# Designing a minibinder for a staphylococcal exotoxin beta-grasp protein

The target is an exotoxin beta-grasp domain-containing protein from Staphylococcus.

Target sequence: MKLSTIAKTSLALGILTTGVMTTHAQSVDATGFNSDGVYLTPKSTQELINYYKKSSFDHHNLSGHRIDNKVEFLDETIHQPIDVRLTGSDKDRFKNDSDLTNVDVFVVREDSSRQVNNQSIGGITKPNSQEYTDYVKKVPFSIERNKNGLKTTQDLQQYQIKKEEVSLKELDFKLRKELIDKHGLYSYGNNAGKIVIKMKDRDLANDYYTFDLSKKLEEERMGDVVDTKYIDRIDVEYK

Starting binder: QEDLADAFDLDLSPEALAFFKEFLRVEFGNDPERAEEMFAYEPSLFTIERDDGRLYMLVEPEGDEINAYFEYENLSEEQQ

This is the structural model for those sequences.
Amino acid sequence: MKLSTIAKTSLALGILTTGVMTTHAQSVDATGFNSDGVYLTPKSTQELINYYKKSSFDHHNLSGHRIDNKVEFLDETIHQPIDVRLTGSDKDRFKNDSDLTNVDVFVVREDSSRQVNNQSIGGITKPNSQEYTDYVKKVPFSIERNKNGLKTTQDLQQYQIKKEEVSLKELDFKLRKELIDKHGLYSYGNNAGKIVIKMKDRDLANDYYTFDLSKKLEEERMGDVVDTKYIDRIDVEYK
Amino acid sequence: QEDLADAFDLDLSPEALAFFKEFLRVEFGNDPERAEEMFAYEPSLFTIERDDGRLYMLVEPEGDEINAYFEYENLSEEQQ
């Protein structure tokens, strides 16, 4: 793509904050939005922000033991046990009452009121079969916004995936955190939409995974895993 | 009150400038803190489209500054 008009825009902090009058009025209605176009965050959206801004931990090459639908990991380098609840297809990947060895675990602490063990859901994957310098794969990453008859597509830097096998938990959590932190998710009225992970080369019609941005990822999907080689691109839509 | 676009030193056609102004109003409410939040983190290409035109805007953060490059495509003669 080539630009036919070159405009160098200098954005010093003071330039953006000077003299521009932003009309501010605060009112509350049944939907939580005020009447002059300033969007208030609904309570349900605030709960999503609170969850997806939590700290997460990438653990590699752990050993653990499964009893029923829980796997306990203890690693000398971590100093804290990690309890992972199995809630979906991950119940079929490991035998009950058995050891797990050489697995990766993506952890988000689900019980913030406790300080004994890290309580997490899903996120158990195979480790990489080889070393990579920077990433296993980069995929196109785009956000579409539609407001007032204006369609805006933002093509971002390609999204780097660093594992050969990645859980839906990790994909959903890391993508939403980045969207919240950098790309206006759950701000400015962007409280709903979807993330679509488009797949290729699996001989399946409509081969994609969808994360509904208006709600937390369903617990039964948090243990699902995908092979990164089949990920084609990531498309986000704000509604 | 002035459009946030007027704070930039832009050399755009009237049509391209109109699209850029509408984009800033729609996405940021002419709020510079919102614009800084969206533009400052990484390079990205925005394709801003209505029935009558399409504006490409490449945004490149550089230290304390943000460089922007524009290309406008008129669709009104072809779309109707």
């Amino acid at each position: 793509m080539k630009l036919s008009t070159i405009a160098k825009t200098s954005l010093a902090l003071g330039i953006l904050t000077t003299g521009v009058m932003t009309t501010h009025a605060q009112s509350v209605d049944a939907t939580g939005f005020n009447s002059d176009g300033v969007y208030l965050t609904p309570k349900s959206t605030q709960e999503l922000i609170n969850y997806y801004k939590k700290s997460s931990f990438d653990h590699h090459n752990l050993s653990g033991h499964r009893i029923d639908n829980k796997v306990e990991f203890l690693d000398e380098t971590i100093h804290q046990p990690i309890d992972v609840r199995l809630t979906g297809s991950d119940k079929d990947r490991f035998k009950n009452d058995s050891d797990l060895t050489n697995v990766d675990v993506f952890v988000v602490r689900e019980d913030s009121s406790r300080q004994v063990n890290n309580q997490s859901i899903g996120g158990i994957t195979k480790p990489n079969s080889q070393e990579y310098t920077d990433y296993v794969k980069k995929v196109p990453f785009s956000i579409e916004r539609n407001k007032n008859g204006l369609k805006t597509t933002q093509d971002l830097q390609q999204y780097q995936i660093k594992k050969e096998e990645v859980s839906l938990k990790e994909l959903d959590f890391k993508l939403r955190k980045e969207l919240i932190d950098k790309h206006g998710l759950y701000s400015y009225g962007n409280n709903a939409g979807k993330i679509v992970i488009k797949m290729k080369d699996r001989d399946l019609a409509n081969d994609y995974y969808t994360f509904d941005l208006s709600k937390k990822l369903e617990e039964e999907r948090m243990g699902d895993v995908v092979d990164t080689k089949y990920i084609d691109r990531i498309d986000v839509e704000y509604k | 009150q002035e459009d946030l676009a007027d704070a930039f030193d832009l050399d755009l056609s009237p049509e391209a400038l109109a699209f850029f102004k509408e984009f800033l109003r729609v996405e940021f409410g002419n709020d510079p803190e919102r614009a800084e939040e969206m533009f400052a983190y990484e390079p990205s290409l925005f394709t801003i489209e209505r029935d009558d035109g399409r504006l490409y805007m490449l945004v490149e953060p550089e230290g304390d500054e943000i460089n922007a490059y524009f290309e406008y495509e008129n669709l009104s003669e072809e779309q109707q």

All structures, and all effects on binding, are computed rather than measured.

## Leucine in place of Phe19

Phe19, in the binder's first helix, has no steady target contact. Is leucine here enhancing, neutral or detrimental?

Enhancing, by prediction, and this design becomes the baseline. The binder shifts: Leu19 grazes target Leu150, binder Phe23 packs against that leucine, and binder Arg50 hydrogen-bonds to the backbone of target Asn148. The smaller side chain may let the helix settle better.

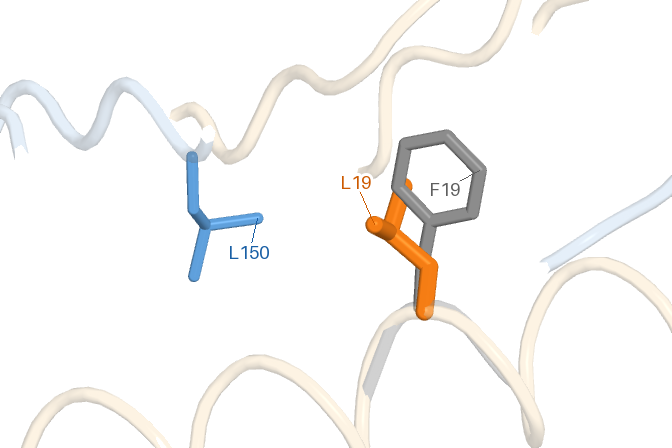
Leucine (orange) in place of Phe19 (gray), with target Leu150 (blue). Only one of the repeated predictions is pictured each time, with dashes for its possible hydrogen bonds; some don't hold up in repeat predictions, and the text doesn't count them.

## Methionine in place of Leu10, arginine in place of Glu42

In the binder's loops, Leu10 lacks a steady contact, while Glu42 rests against target Gln157 and hydrogen-bonds to its backbone. How do these changes affect affinity?

Predicted affinity decreases. The pose shifts, Met10 only brushes target Thr9, and Arg42 loses the Gln157 contacts and lies near target Lys182. Charge repulsion may contribute, though neither change is tested alone.

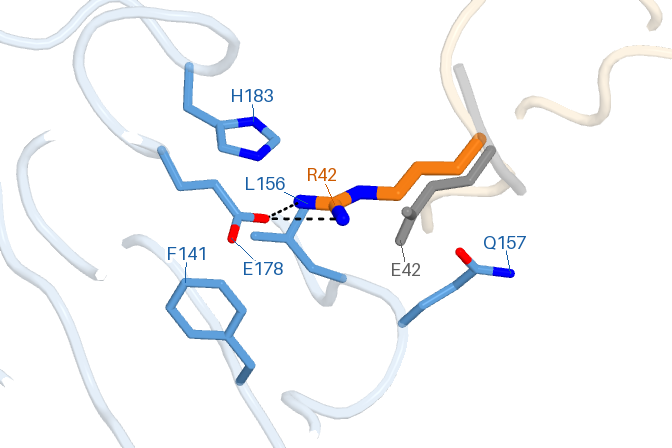
Arginine in place of Glu42, with target Gln157, Glu178 and His183.

## Isoleucine in place of Thr47

Thr47, in the binder's first strand, pairs backbone to backbone with target Thr153. Would isoleucine keep, gain or lose binding?

It is expected to lose a great deal. No reliable bound arrangement emerges, so contacts cannot explain why. Isoleucine offers the same backbone groups, which suggests that threonine's hydroxyl or smaller size matters.

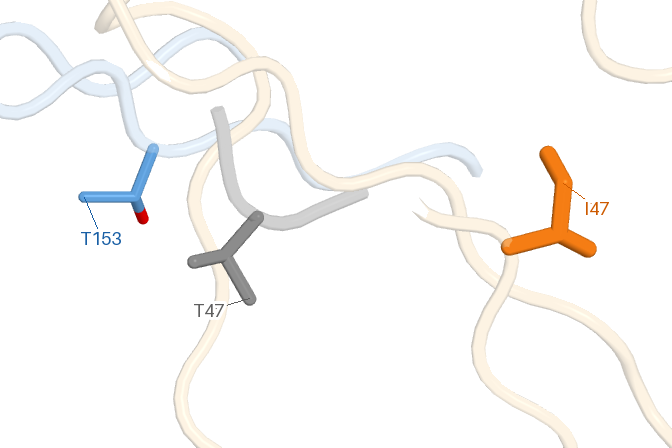
Isoleucine in place of Thr47, overlaid on the baseline pose beside target Thr153.

## Leucine in place of Phe39, glutamine in place of Gly53

Neither Phe39, in the binder's second helix, nor Gly53, in its second strand, steadily touches the target. Do these changes raise, lower or preserve binding?

They raise predicted binding, and both join the baseline. Neither new residue makes a steady contact, and in the shifted pose binder Phe23 leaves target Leu150. The contacts do not explain the gain.

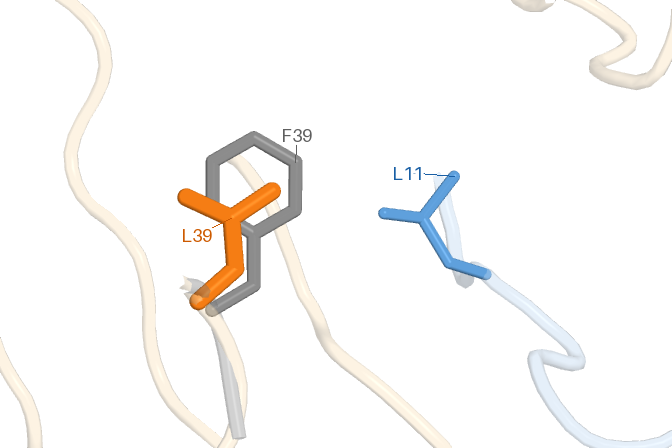
Leucine in place of Phe39, with target Leu11.

## Histidine in place of Asp11, glutamine in place of Tyr72

Binder loop residue Asp11 grazes target Thr5, while Tyr72, in the binder's third strand, has no lasting contact. Does this pair favour or disfavour binding?

It disfavours binding in the model. The binder moves and neither replacement holds a target contact, leaving the cause unclear.

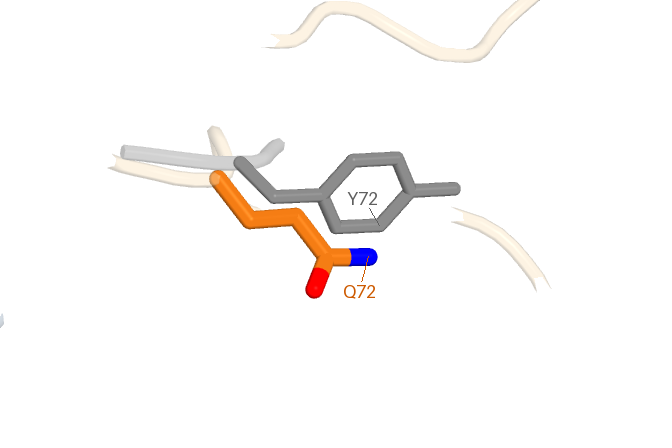
Glutamine in place of Tyr72, with no target residue near enough to show.

## Lysine in place of Ile66

Ile66, in the binder's third strand, packs against target Leu11. Is lysine enhancing, neutral or detrimental?

Detrimental to predicted affinity. Lys66 merely brushes target Thr9, and a new salt bridge from binder Glu42 to target Lys182 does not compensate. A charged side chain probably makes a poor partner for the hydrophobic leucine.

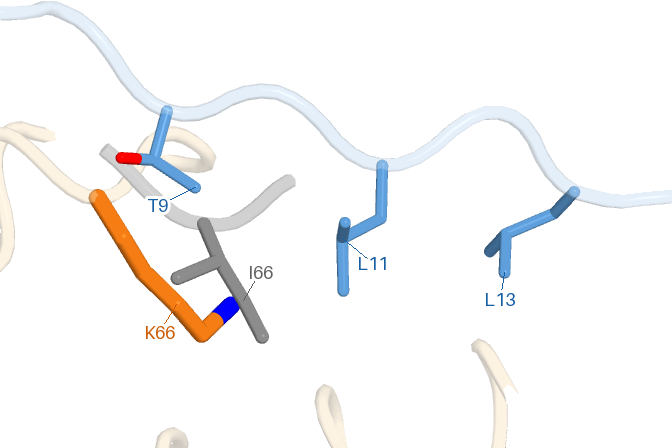
Lysine in place of Ile66, with target Thr9, Leu11 and Leu13.

## Leucine in place of Gln1, aspartate in place of Phe70

The binder's terminal Gln1 has no steady contact, and its third-strand Phe70 skims target Thr5, Ile6 and Ala7. What happens to affinity when both change?

Computed affinity decreases. Leu1 stays unengaged. In a shifted pose, Asp70 touches and hydrogen-bonds to target Ser4, and binder Asn74 meets target Ile6. Aspartate's poor fit to strands may outweigh these contacts, but its effect is not isolated.

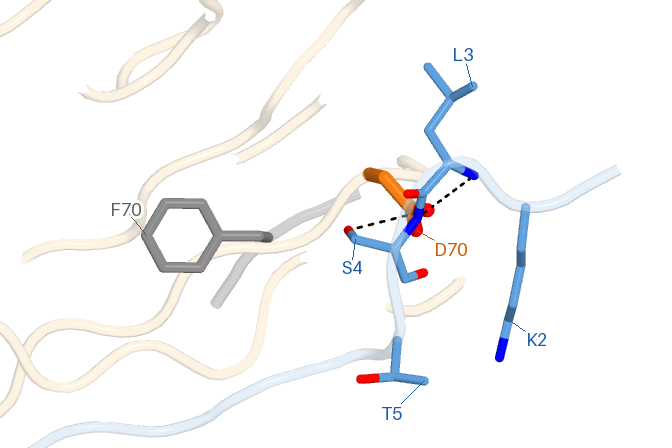
Aspartate in place of Phe70, with target Lys2, Leu3, Ser4 and Thr5.

## Lysine in place of Leu10, tyrosine in place of Phe70

Binder Leu10 still lacks a steady partner, and Phe70 lightly touches target Thr5 through Ala7. Is this design likely to keep, gain or lose binding?

It is predicted to lose binding. Lys10 finds no partner, while Tyr70 packs against target Ala7 and pairs with its backbone. The pose shifts and binder Ser44 stops packing against target Gln154 and Leu156, a possible cost of either change.

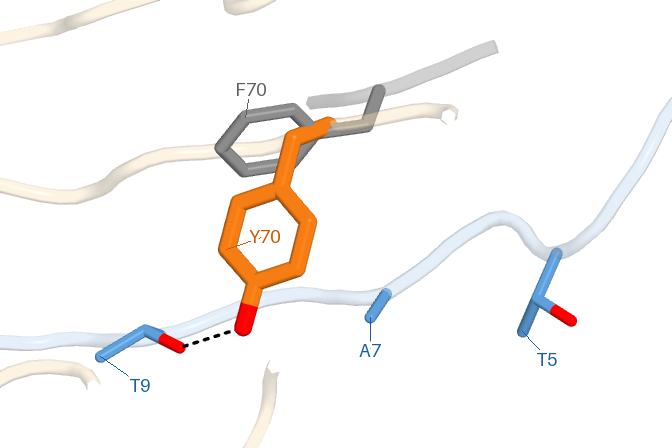
Tyrosine in place of Phe70, with target Thr5, Ala7 and Thr9.

## Glutamine in place of Glu36

Glu36, in the binder's second helix, lies against target Leu13. Does glutamine raise, lower or preserve binding?

It roughly preserves predicted binding, and the baseline stands. Gln36 keeps the contact, and binder Glu65 gains one with target Ser10. The similar shape seems sufficient without the charge.

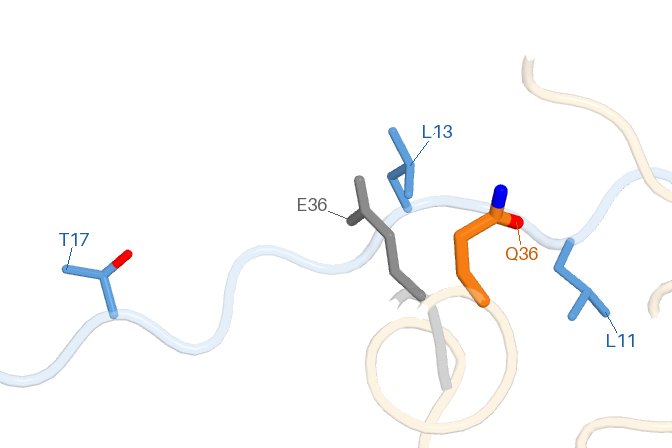
Glutamine in place of Glu36, with target Leu11, Leu13 and Thr17.

## Phenylalanine in place of Glu27

Glu27, in the binder's first helix, packs against target Arg145 and forms a salt bridge with it. Does phenylalanine favour or disfavour binding?

Neither, as far as the prediction shows, so Glu27 stays. The binder shifts and the ring lies against target Arg145, Lys147, Leu150 and Thr152. Broader packing may offset the lost charge pair.

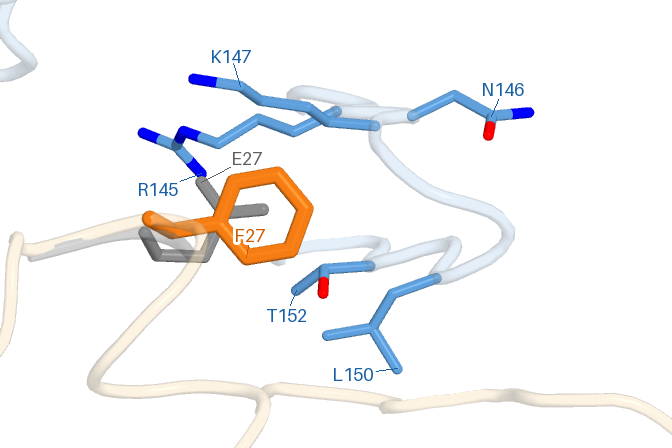
Phenylalanine in place of Glu27, with target Arg145, Lys147, Leu150 and Thr152.

## Asparagine in place of Phe28

Phe28, also in the binder's first helix, makes no steady target contact. Is asparagine enhancing, neutral or detrimental?

Enhancing in the model, and Asn28 enters the baseline. It has no steady contact either, so its effect is probably indirect. Binder Glu27 and Met38 gain packing with target Thr152 and Arg145 respectively, while Glu27 loses its salt bridge and binder Ser44 leaves target Leu156.

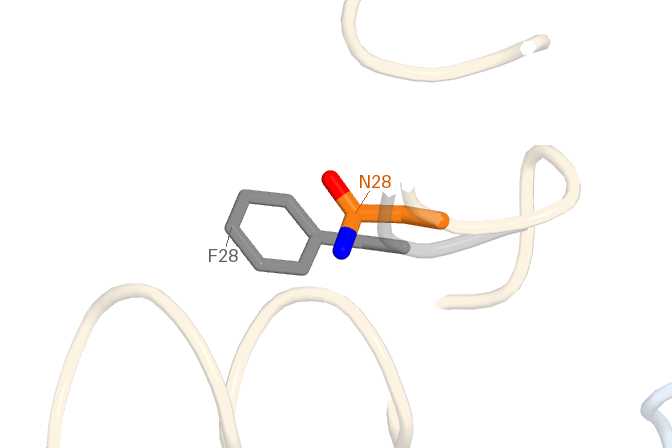
Asparagine in place of Phe28, with no target residue near enough to show.

## Arginine in place of Glu27

Binder Glu27 now rests against target Arg145 and Thr152. How does reversing its charge affect affinity?

Predicted affinity falls sharply. Arg27 hydrogen-bonds to target Gln154 but sits near the positive Arg145, which loses its contact with binder Met38. Since uncharged phenylalanine is tolerated on the previous baseline, repulsion is a likelier cause than the missing acid.

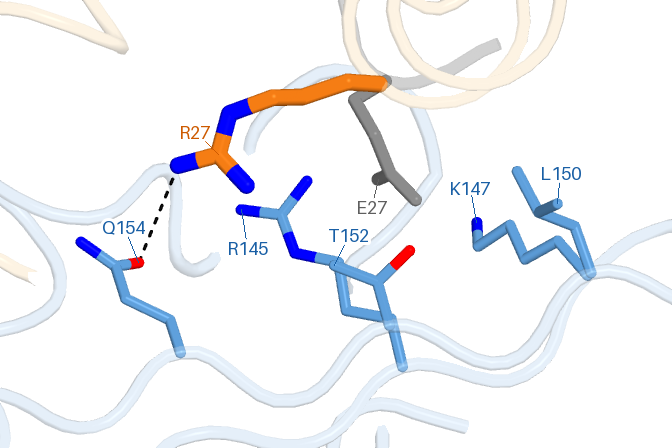
Arginine in place of Glu27, with target Arg145, Lys147 and Gln154.

## Proline in place of Arg34, aspartate in place of Glu65

Arg34, in the binder's second helix, packs against target Tyr188 near the like-charged Lys147. Glu65, in its third strand, skims target Ser10 through Leu13. Would this pair keep, gain or lose binding?

A large loss is expected. Pro34 still meets Tyr188, and Asp65 packs along target Lys8 through Ser10, hydrogen-bonding to the serine. The pose shifts and binder Phe8 leaves target Leu11. Proline may disturb the helix, though either change could be responsible.

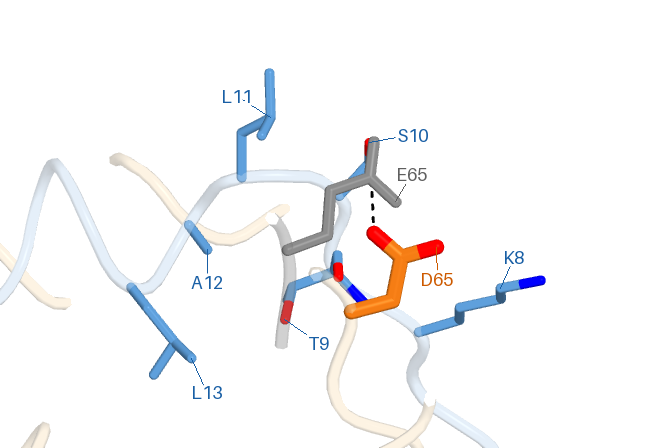
Aspartate in place of Glu65, with target Lys8 through Leu13.

## Aspartate in place of Arg34, arginine in place of Leu45

Binder Arg34 lies against target Tyr188, and first-strand Leu45 pairs with the backbone of target Asp155. Does replacing both raise, lower or preserve binding?

It lowers computed binding. Asp34 keeps the Tyr188 contact and adds a hydrogen bond, and Arg45 keeps the backbone pairing. Binder Glu27 gains a salt bridge to target Lys147, while binder Tyr41 loses its hydrogen bond to target Lys182. These mixed effects give no clear cause.

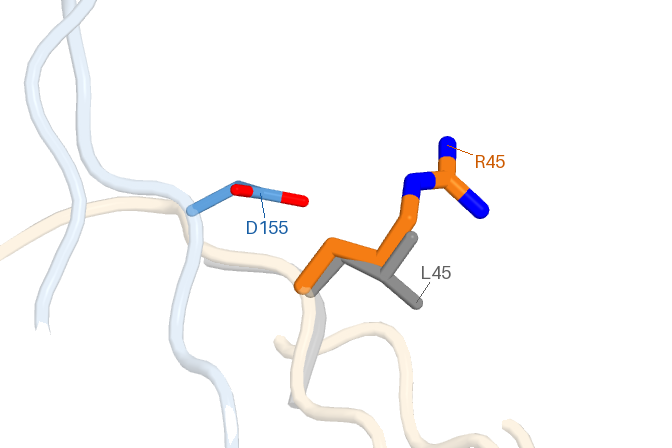
Arginine in place of Leu45, with target Asp155.

## Lysine in place of Ala7

Ala7, in a binder loop, just reaches target Ile15. Does lysine favour or disfavour binding?

It is predicted to do neither, and is not carried forward. Lys7 touches Ile15 just as lightly, and binder Tyr69 gains packing with target Ile6. There appears to be room here for a long, charged side chain.

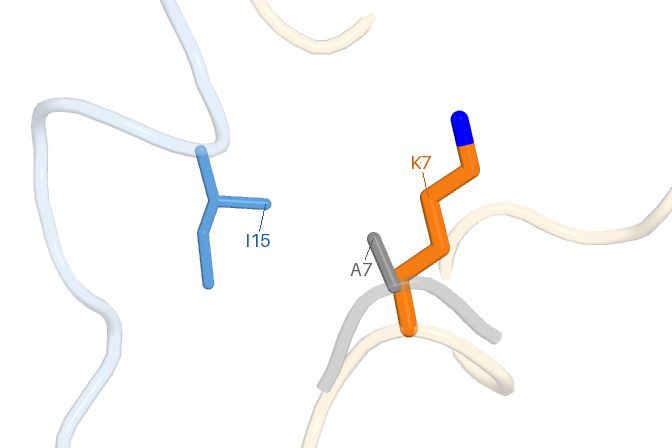
Lysine in place of Ala7, with target Ile15.

## Phenylalanine in place of Arg34

Binder Arg34 sits against target Tyr188 and near target Lys147. What does phenylalanine alone do to affinity?

Modelled affinity drops steeply. Phe34 has no steady contact, the pose shifts, and binder Phe8 and Pro32 both leave target Leu16. Arginine may help position this helix. Touching Tyr188 may not suffice, since the proline and aspartate designs do so and still fare worse.

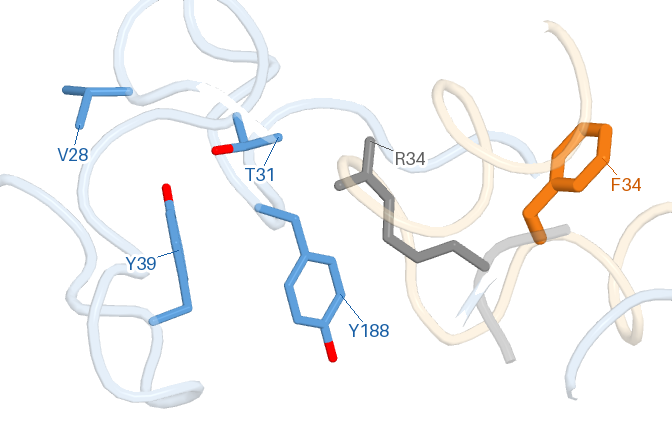
Phenylalanine in place of Arg34, with target Val28, Thr31, Tyr39 and Tyr188.

## Methionine in place of Phe8, serine in place of Tyr72

Binder loop residue Phe8 packs against target Leu11 and Leu16, while binder Tyr72 now grazes target Ser4 and Thr5. Is this design likely to keep, gain or lose binding?

It is predicted to lose heavily. Met8 meets target Thr9 and Leu11 but not Leu16, Ser72 brushes target Ile6, and binder Ile66 stops packing against Leu11. The Phe8 ring may organise this hydrophobic cluster, although both designs that replace Tyr72 fare worse, so it may matter too.

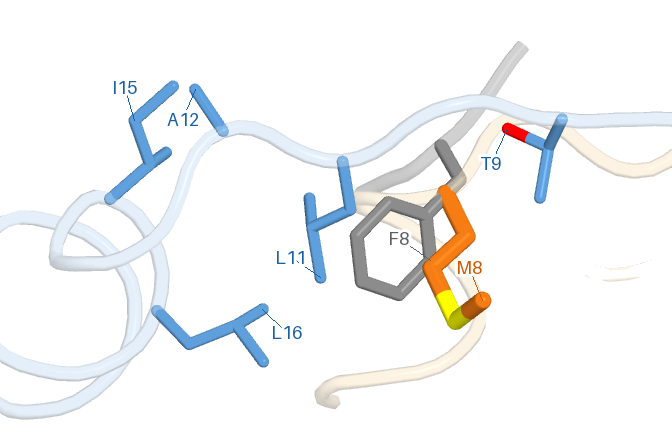
Methionine in place of Phe8, with target Thr9, Leu11 and Leu16.

## Aspartate in place of Ile48

Ile48, in the binder's first strand, rests against target Leu150. Does aspartate raise, lower or preserve binding?

It greatly lowers predicted binding, and the binder cannot be placed reliably. A charge beside the leucine, on a residue poorly suited to strands, plausibly disrupts both packing and backbone pairing.

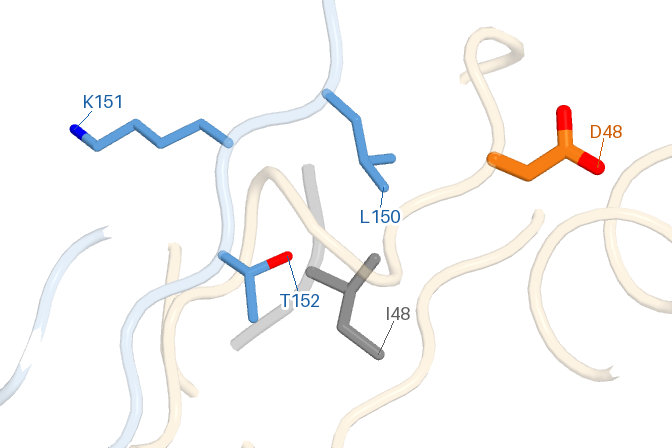
Aspartate in place of Ile48, overlaid on the baseline pose with target Leu150, Lys151 and Thr152.

## What does this target want from a binder?

The best design has leucine in place of Phe19 and Phe39, asparagine in place of Phe28, and glutamine in place of Gly53. It is predicted to bind far better than the start, with a confidently modelled interface.

Final binder: QEDLADAFDLDLSPEALALFKEFLRVENGNDPERAEEMLAYEPSLFTIERDDQRLYMLVEPEGDEINAYFEYENLSEEQQ

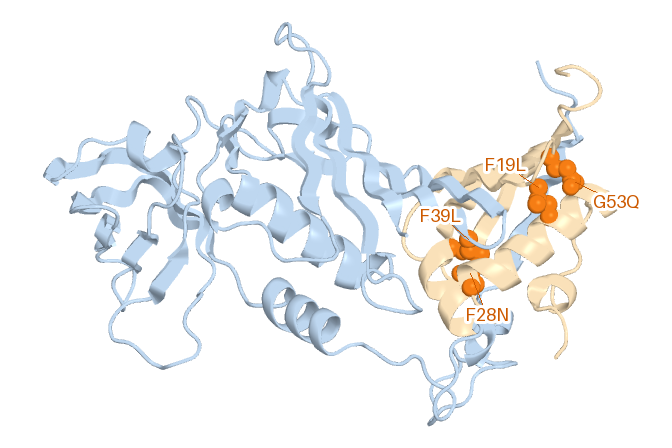
The final complex, with the target pale blue, the binder pale orange and the changed side chains as orange spheres.

The predictions favour backbone pairing along two stretches of the target. Binder Leu45, Thr47 and Glu49 pair with target Asp155, Thr153 and Lys151, while binder Asp64, Ile66, Ala68 and Phe70 pair with target Leu13, Leu11, Thr9 and Ala7.

They also favour hydrophobic partners for the target's leucines: binder Ile48 for Leu150, Ile66 for Leu11 and Leu13, and probably Phe8 for Leu11 and Leu16. Among the binder's polar residues, they support keeping Thr47, Arg34 beside target Tyr188 and, less certainly, Glu42 beside target Gln157. Binder position 27 accepts glutamate or phenylalanine, position 36 glutamate or glutamine, and position 7 alanine or lysine.

The predictions argue against aspartate at binder position 48, lysine at 66, isoleucine at 47, phenylalanine at 34, and a positive charge facing target Arg145. Every predicted gain involves replacing a helical phenylalanine that has no steady target contact, in one case alongside another change, so positions away from direct contact also deserve attention.